Client: An arginine on a helix near the end of my target, the flagellar protein FliL from Nitrospirota, sits between an acidic and a basic side chain of my helical minibinder.

Target sequence: MKIFFKRTGGLAAISLSVTLDTDALPAEDSRRLQNLINAVSFFNQPDSLRSAKPGADLFHYEIKAEVEGRIKTIEIDESVVPDIFRPLLDHLIELARVKKK

Starting binder: NEEEEKQEKEVIKQDKEEEKKEKKGTEEGRRLRRERLLGKTKRLFEEMKDIELLGDEELLKRFKKFAGRILKRYFGNDPELGREVIREAWRRVQ

Backbone model:
Amino acid sequence: MKIFFKRTGGLAAISLSVTLDTDALPAEDSRRLQNLINAVSFFNQPDSLRSAKPGADLFHYEIKAEVEGRIKTIEIDESVVPDIFRPLLDHLIELARVKKK
Amino acid sequence: NEEEEKQEKEVIKQDKEEEKKEKKGTEEGRRLRRERLLGKTKRLFEEMKDIELLGDEELLKRFKKFAGRILKRYFGNDPELGREVIREAWRRVQ
């Protein structure tokens, strides 16, 4: 499974991103990412979860996943992040900080 | 600087508009305000963490002062809520 994650926006306008290949990760980390992707039913979600209400301090999220030839990108505005997405986003943010991108 | 002052004014304007929607004096209004300010405070702390990772000490110093003014806007009239929300937001960003 290949994942691209990007967070933009906020008051400092710092972009965080990470590109992951679960085949290049330890088995436990690979399993955790797979479980998080499955928990949100990633490929059954809308491509875009947008809010009409902008905010100067709001983040914007982009997640691209490729699993067994299927490719999907989901974009999510901070103000409409579903609760089920929170664990996945938190983990991807943590990984993006470790990679320093 | 002018860009930072412009952003601060926009943050204050948006906070005032959101406050009008929270139906002050109701339990639902208090819950919505707490949740909203928790999210905003958490994002400030996330950005400070990101600036620390960049290693830009001068930007970090300026952003800390900027964030302090914004938090005073949020919690200056409700310091008990401020202590509760700031503690929780900090815990979540660790």
């Amino acid at each position: 499974m290949k994942i691209f994650f990007k967070r933009t926006g906020g008051l400092a306008a710092i972009s965080l991103s990470v590109t992951l290949d679960t085949d290049a990760l330890p088995a436990e980390d690979s399993r955790r990412l797979q479980n998080l992707i499955n928990a949100v039913s990633f490929f059954n979600q809308p491509d875009s979860l947008r809010s009409a209400k902008p905010g100067a301090d709001l983040f914007h999220y982009e997640i691209k996943a490729e699993v067994e030839g299927r490719i999907k990108t989901i974009e999510i505005d901070e103000s409409v992040v579903p609760d089920i997405f929170r664990p996945l986003l938190d983990h991807l943010i943590e990984l993006a900080r470790v990679k320093k991108k | 600087n002018e860009e930072e002052e412009k952003q601060e004014k926009e943050v204050i304007k948006q906070d005032k508009e959101e406050e009008k929607k929270e139906k002050k004096g109701t339990e639902e209004g208090r819950r919505l305000r707490r949740e909203r300010l928790l999210g905003k405070t958490k994002r400030l702390f996330e950005e400070m963490k990101d600036i620390e990772l960049l290693g830009d000490e001068e930007l970090l110093k300026r952003f800390k002062k900027f964030a302090g003014r914004i938090l005073k806007r949020y919690f200056g009239n409700d310091p008990e809520l401020g202590r509760e929300v700031i503690r929780e937001a900090w815990r979540r960003v660790q």

Consultant: That is target R97, flanked by binder D50 and K49. The site also includes target loops around L11 and D57. All structures and effects on binding here are computed estimates, untested by experiment.

Client: Good or bad for binding: Q7R/E46S?

Consultant: Neither, by prediction, so the start remains the running best. On the binder's second helix, serine 46 hydrogen-bonds to target R7 and R97, which glutamate only grazed. On its first helix, arginine loses Q7's hydrogen bond to the target L11 backbone. Gain and loss may cancel.

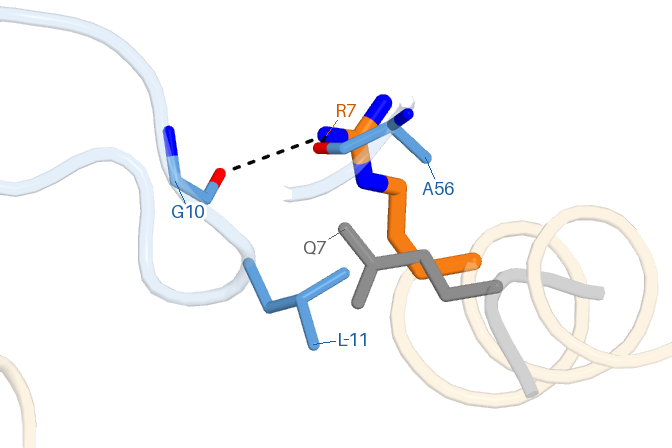
Q7R near target G10, L11 and A56, with the old side chain gray, the new one orange and target residues blue. Dashes in these pictures mark polar contacts in a single prediction; the text goes by what most predictions agree on, which may be fewer bonds.

Client: Does D50E/I51G hurt binding?

Consultant: Yes, it is predicted to. Glutamate keeps the salt bridges to target R7 and R97 but loses contact with I14 and L16. Glycine gives up I51's packing against target A12 and I14, and the binder shifts. Retaining charge apparently cannot replace that nonpolar fit.

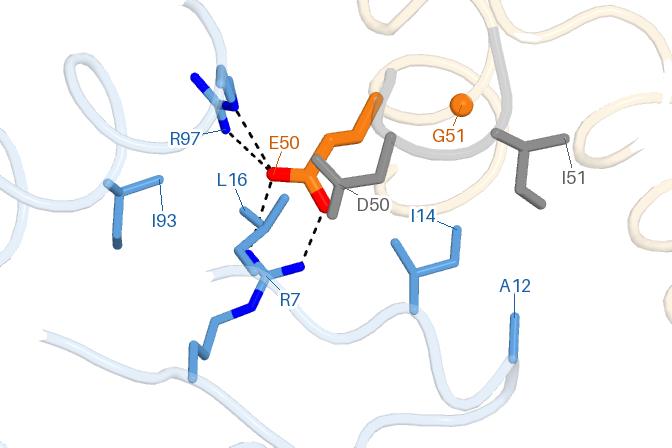
D50E/I51G with target R7, A12, I14, L16, I93 and R97.

Client: Hypothetically, would K40M/F63Y make binding worse or better?

Consultant: Much worse in the model, with no dependable placement of the binder. Methionine cannot form K40's salt bridge to target D57, and tyrosine adds a hydroxyl where F63, on the binder's third helix, meets target A12. Either could contribute.

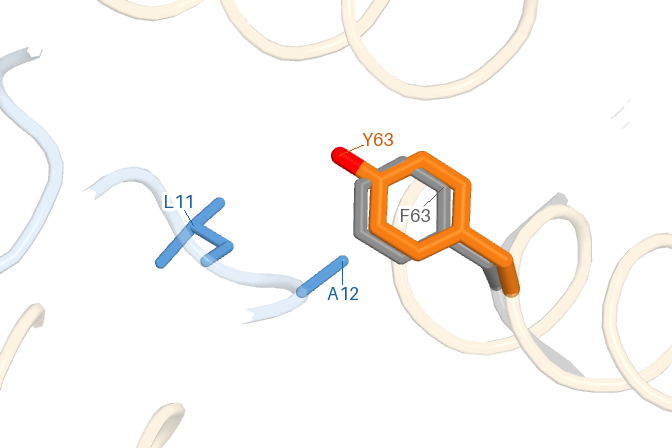
F63Y beside target L11 and A12.

Client: What verdict would you give L53Y/F63L?

Consultant: Strongly unfavourable; predicted binding falls and the docking becomes uncertain. Binder L53 lies against target R97, where a ring may fit poorly, while leucine at 63 may fall short of target A12.

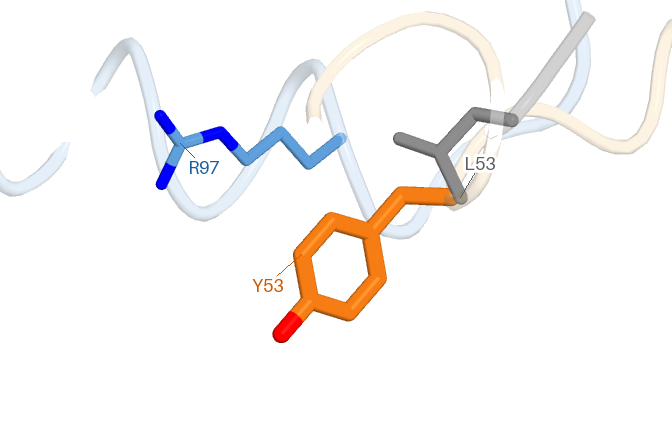
L53Y beside target R97.

Client: Does the E47R/K49I variant hold the target more tightly?

Consultant: Seemingly not; its predicted grip is far looser, with no clear binding arrangement. Binder E47 hydrogen-bonds to the backbone of target L11 and A12, and a long, positive arginine may not suit that niche. Removing K49's charge beside target R97 offers no rescue.

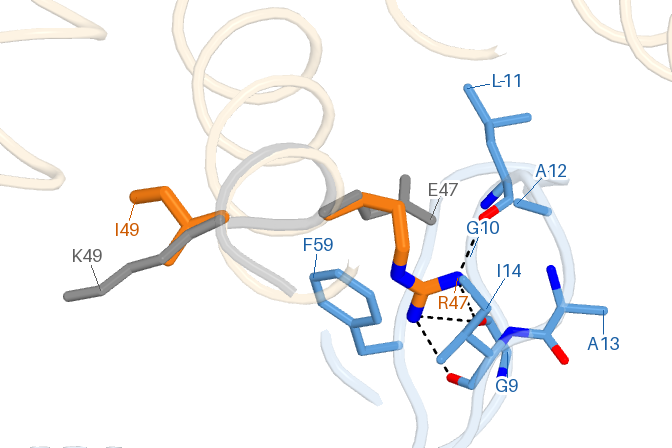
E47R/K49I with target G9 through I14 and F59.

Client: Good or bad: Q14T/R43H?

Consultant: Bad, the model says. Threonine loses binder Q14's hydrogen bond to the target A56 backbone. Histidine still touches target F59 and hydrogen-bonds to E78, but R43's salt bridge and backbone hydrogen bond to D57 vanish. Both replacements seem too short for this loop.

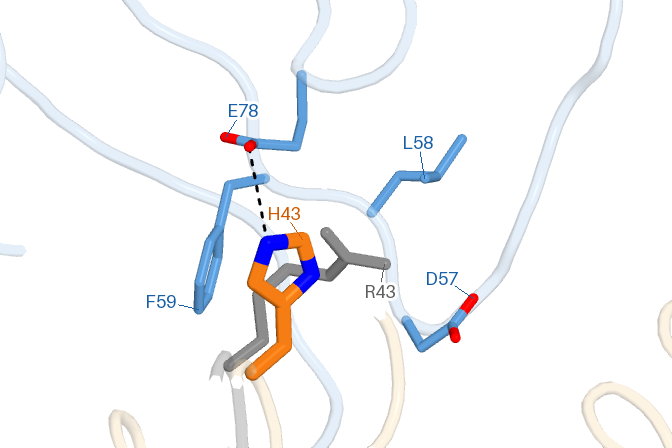
R43H with target D57, L58, F59 and E78.

Client: Does L44Y/I70Y hurt binding?

Consultant: Yes, severely in the prediction, which finds no trustworthy complex. Binder L44 only brushes target L11, and I70 has no lasting target contact, so lost contacts explain little. The tyrosines may disturb packing between the binder's own helices.

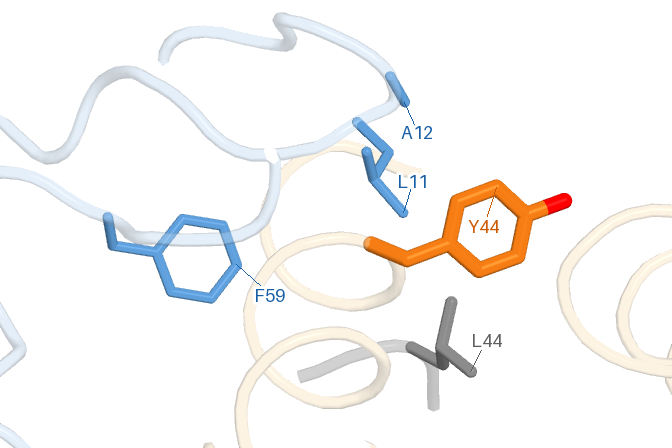
L44Y, overlaid on the earlier pose, near target L11, A12 and F59.

Client: Would E10P/E47R be worse or better?

Consultant: Far worse, computationally, with the binder's position unresolved. Proline could distort the first helix where E10 rests on target A56. Arginine at 47 again replaces the glutamate that bonds to the target L11 loop, which adds suspicion without isolating it.

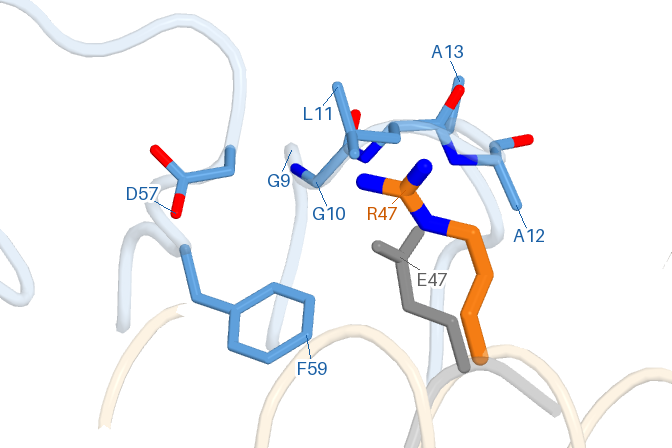
E47R, overlaid on the earlier pose, with target G9 through A13, D57 and F59.

Client: Your verdict on E46S/F66L?

Consultant: Favourable; predicted binding rises, and this becomes the running best. Serine hydrogen-bonds to target R7 and R97, and its backbone also bonds to R97. Leucine 66, on the third helix, has less contact with target L11 than phenylalanine did. The new bonds are a plausible cause, though E46S with Q7R was neutral.

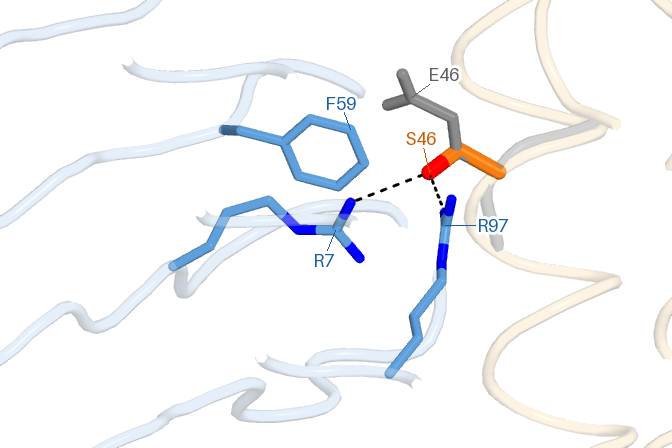
E46S with target R7, F59 and R97.

Client: Does L53H/F63H hold on more tightly?

Consultant: Seemingly not; the modelled grip weakens drastically and no convincing fit emerges. Both swaps put polar rings in place of greasy side chains, which may suit neither the stem of target R97 nor the methyl of A12.

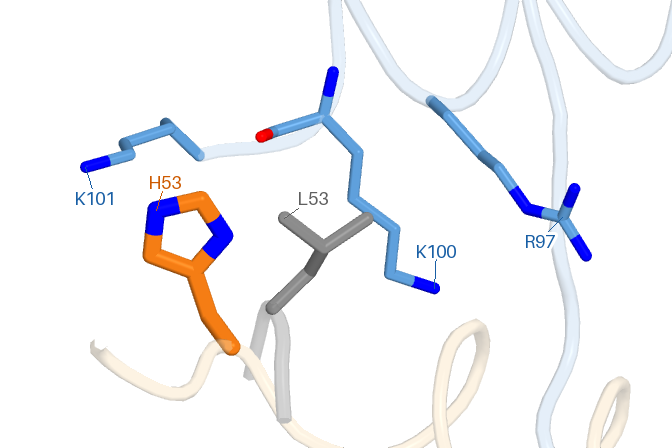
L53H, overlaid on the earlier pose, near target R97, K100 and K101.

Client: Good or bad: Q14Y/S46T?

Consultant: Bad, by prediction. Tyrosine lies against target G55 and A56 without glutamine's backbone hydrogen bond. Threonine touches target F59 but loses serine's bonds to R7 and R97, perhaps because its methyl reorients the hydroxyl. The added packing apparently does not compensate.

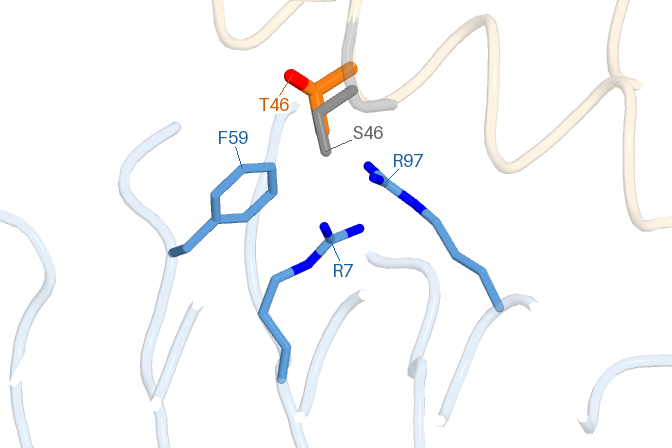
S46T with target R7, F59 and R97.

Client: Does Q7R/L53F hurt binding?

Consultant: Yes, the expected loss is large, and the docking is unreliable. Binder Q7's hydrogen bond to target L11 is at risk, but Q7R appeared earlier in a neutral variant. That points tentatively to the ring replacing L53 against target R97.

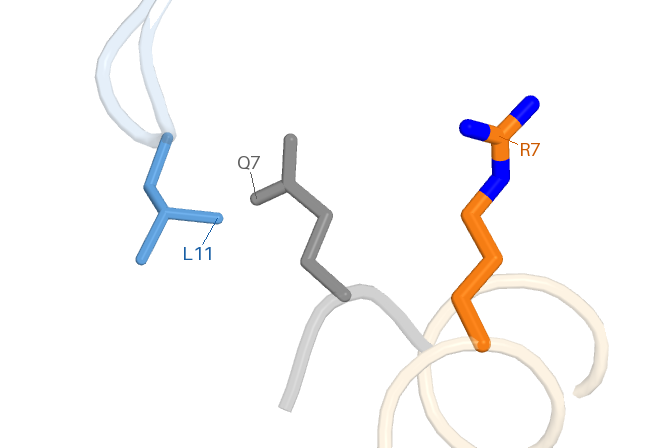
Q7R, overlaid on the earlier pose, beside target L11.

Client: Hypothetically, is E10F/F63Y worse or better?

Consultant: Worse in the model. Phenylalanine 10 extends glutamate's contact with target A56 to G55, and tyrosine 63 still meets A12, while binder Q7 stops packing against target L11. These contacts do not clearly explain the decline.

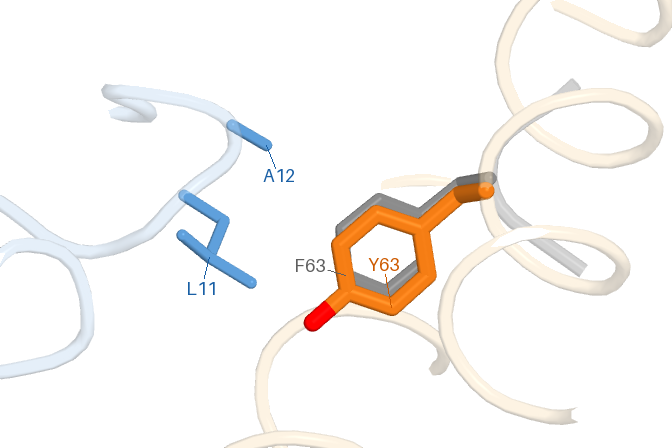
F63Y with target L11 and A12.

Client: What verdict for S46D/E47W?

Consultant: Very unfavourable; computed binding drops and no well-defined complex remains. Aspartate might seem suited to target R7 and R97, but it replaces a serine already bonded to both. Tryptophan may be too bulky for the space between target L11 and F59.

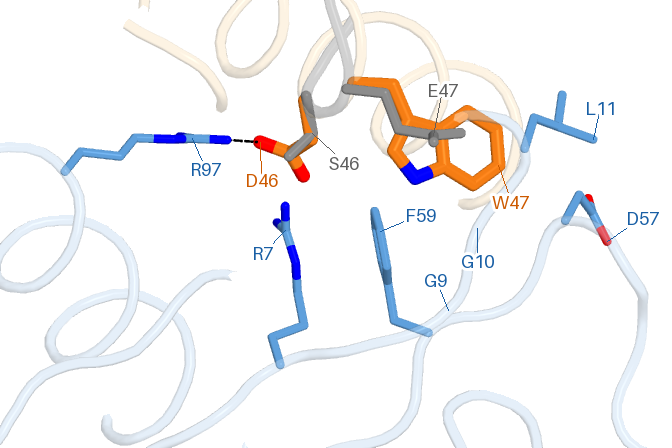
S46D/E47W with target R7, G9, G10, L11, D57, F59 and R97.

Client: Does Q7Y/K49D hold on more tightly?

Consultant: Seemingly not; the predicted grip is much looser. Aspartate turns repulsion from target R97 into a salt bridge, and tyrosine touches target L11 and D57, losing Q7's hydrogen bond. However, the binder shifts and its R43 loses its bonds to target D57, which may outweigh the new charge pair.

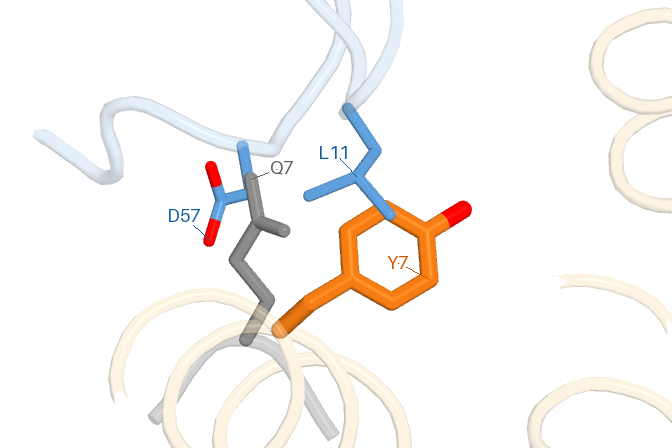
Q7Y with target L11 and D57, with the old binder overlaid on the new pose.

Client: Good or bad: K21E/E47V?

Consultant: Good, by prediction, so both swaps join the running best. On the first helix, glutamate 21 replaces repulsion from target K53 with a salt bridge. Valine loses E47's backbone hydrogen bonds but still nestles against target L11 and F59, and binder F63 now reaches L11. Those bonds are evidently dispensable here, so size may be what counted against arginine and tryptophan.

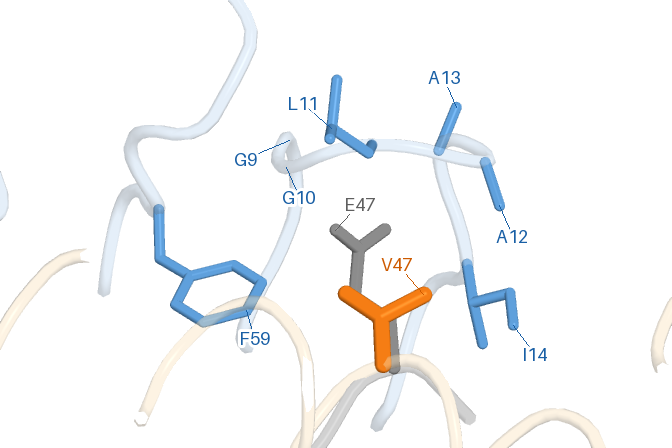
E47V with target G9 through I14 and F59.

Client: Does K24E/L54E hurt binding?

Consultant: No, it is predicted to help, and both swaps carry forward. Binder position 54 trades packing against target I14 for a salt bridge with K100. Position 24, in a binder loop, makes no steady contact either way, though extra negative charge may suit this lysine- and arginine-rich site.

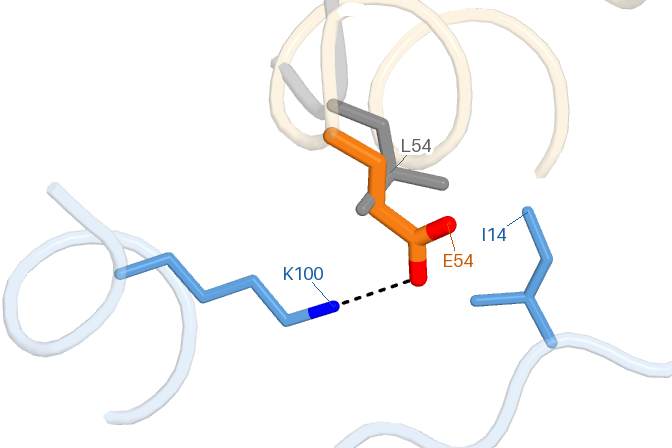
L54E with target I14 and K100.

Client: Would E10W/R43M be worse or better?

Consultant: Much worse, according to the model. Tryptophan spreads over target G55, A56 and D57. Methionine retains contact with target L58 and F59 but cannot make arginine's salt bridge or hydrogen bond to D57. As with histidine at 43, losing those bonds is a likely cost.

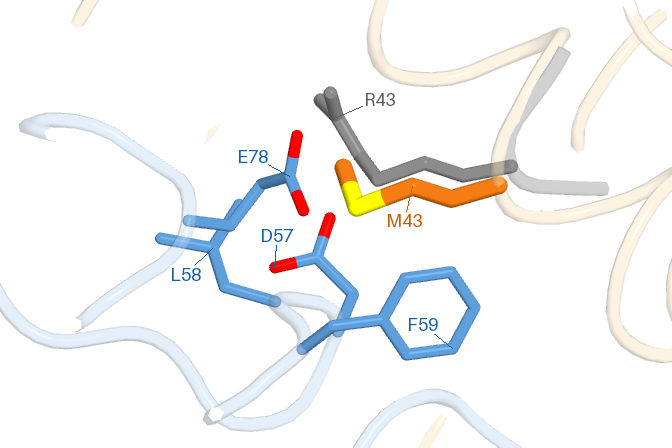
R43M with target D57, L58, F59 and E78.

Client: And your verdict on K40R/L44I?

Consultant: Favourable; predicted binding goes up, making this the running best. Arginine keeps the salt bridge to target D57, and isoleucine, like leucine, just grazes target L11. Binder V11 moves from target L11 to D57. These modest contact changes leave the gain largely unexplained.

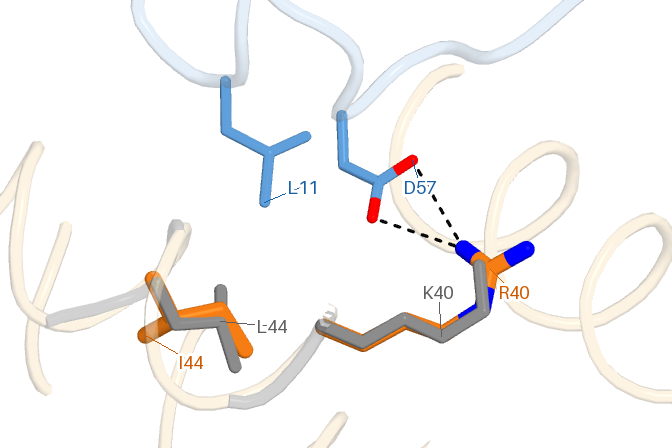
K40R/L44I with target L11 and D57.

Client: Which design comes out best overall?

Consultant: That one, carrying K21E/K24E/K40R/L44I/E46S/E47V/L54E/F66L. It is predicted to bind far better than the start, with a confidently modelled interface.

Final binder: NEEEEKQEKEVIKQDKEEEKEEKEGTEEGRRLRRERLLGRTKRIFSVMKDIELEGDEELLKRFKKLAGRILKRYFGNDPELGREVIREAWRRVQ

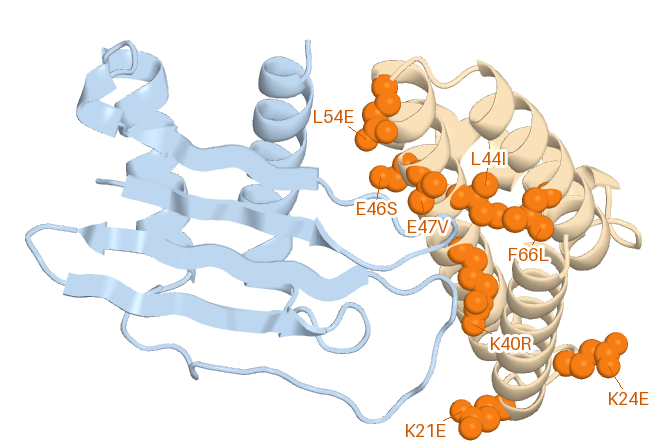
The final complex, with the target pale blue, the binder pale orange and the changed side chains as orange spheres.

Client: So what does this target want from a binder?

Consultant: The predictions favour a second helix that matches the target's charges. Binder R40 and R43 pair with target D57, S46 and D50 engage target R7 and R97, and E54 meets target K100. Compact nonpolar side chains fill in between: V47 against target L11 and F59, I51 against I14, and L53 along R97.

From the other helices, they favour F63 against target L11 and A12, Q14 bonded to the target A56 backbone, and acidic residues near target K53, whose final partner is binder E18 rather than E21.

They disfavour bulky side chains at binder position 47, rings at 53, glycine at 51, replacing R43, Q14 or F63, and exchanging S46 for threonine or aspartate. Every swap came paired with another, so these single-position preferences remain inferences.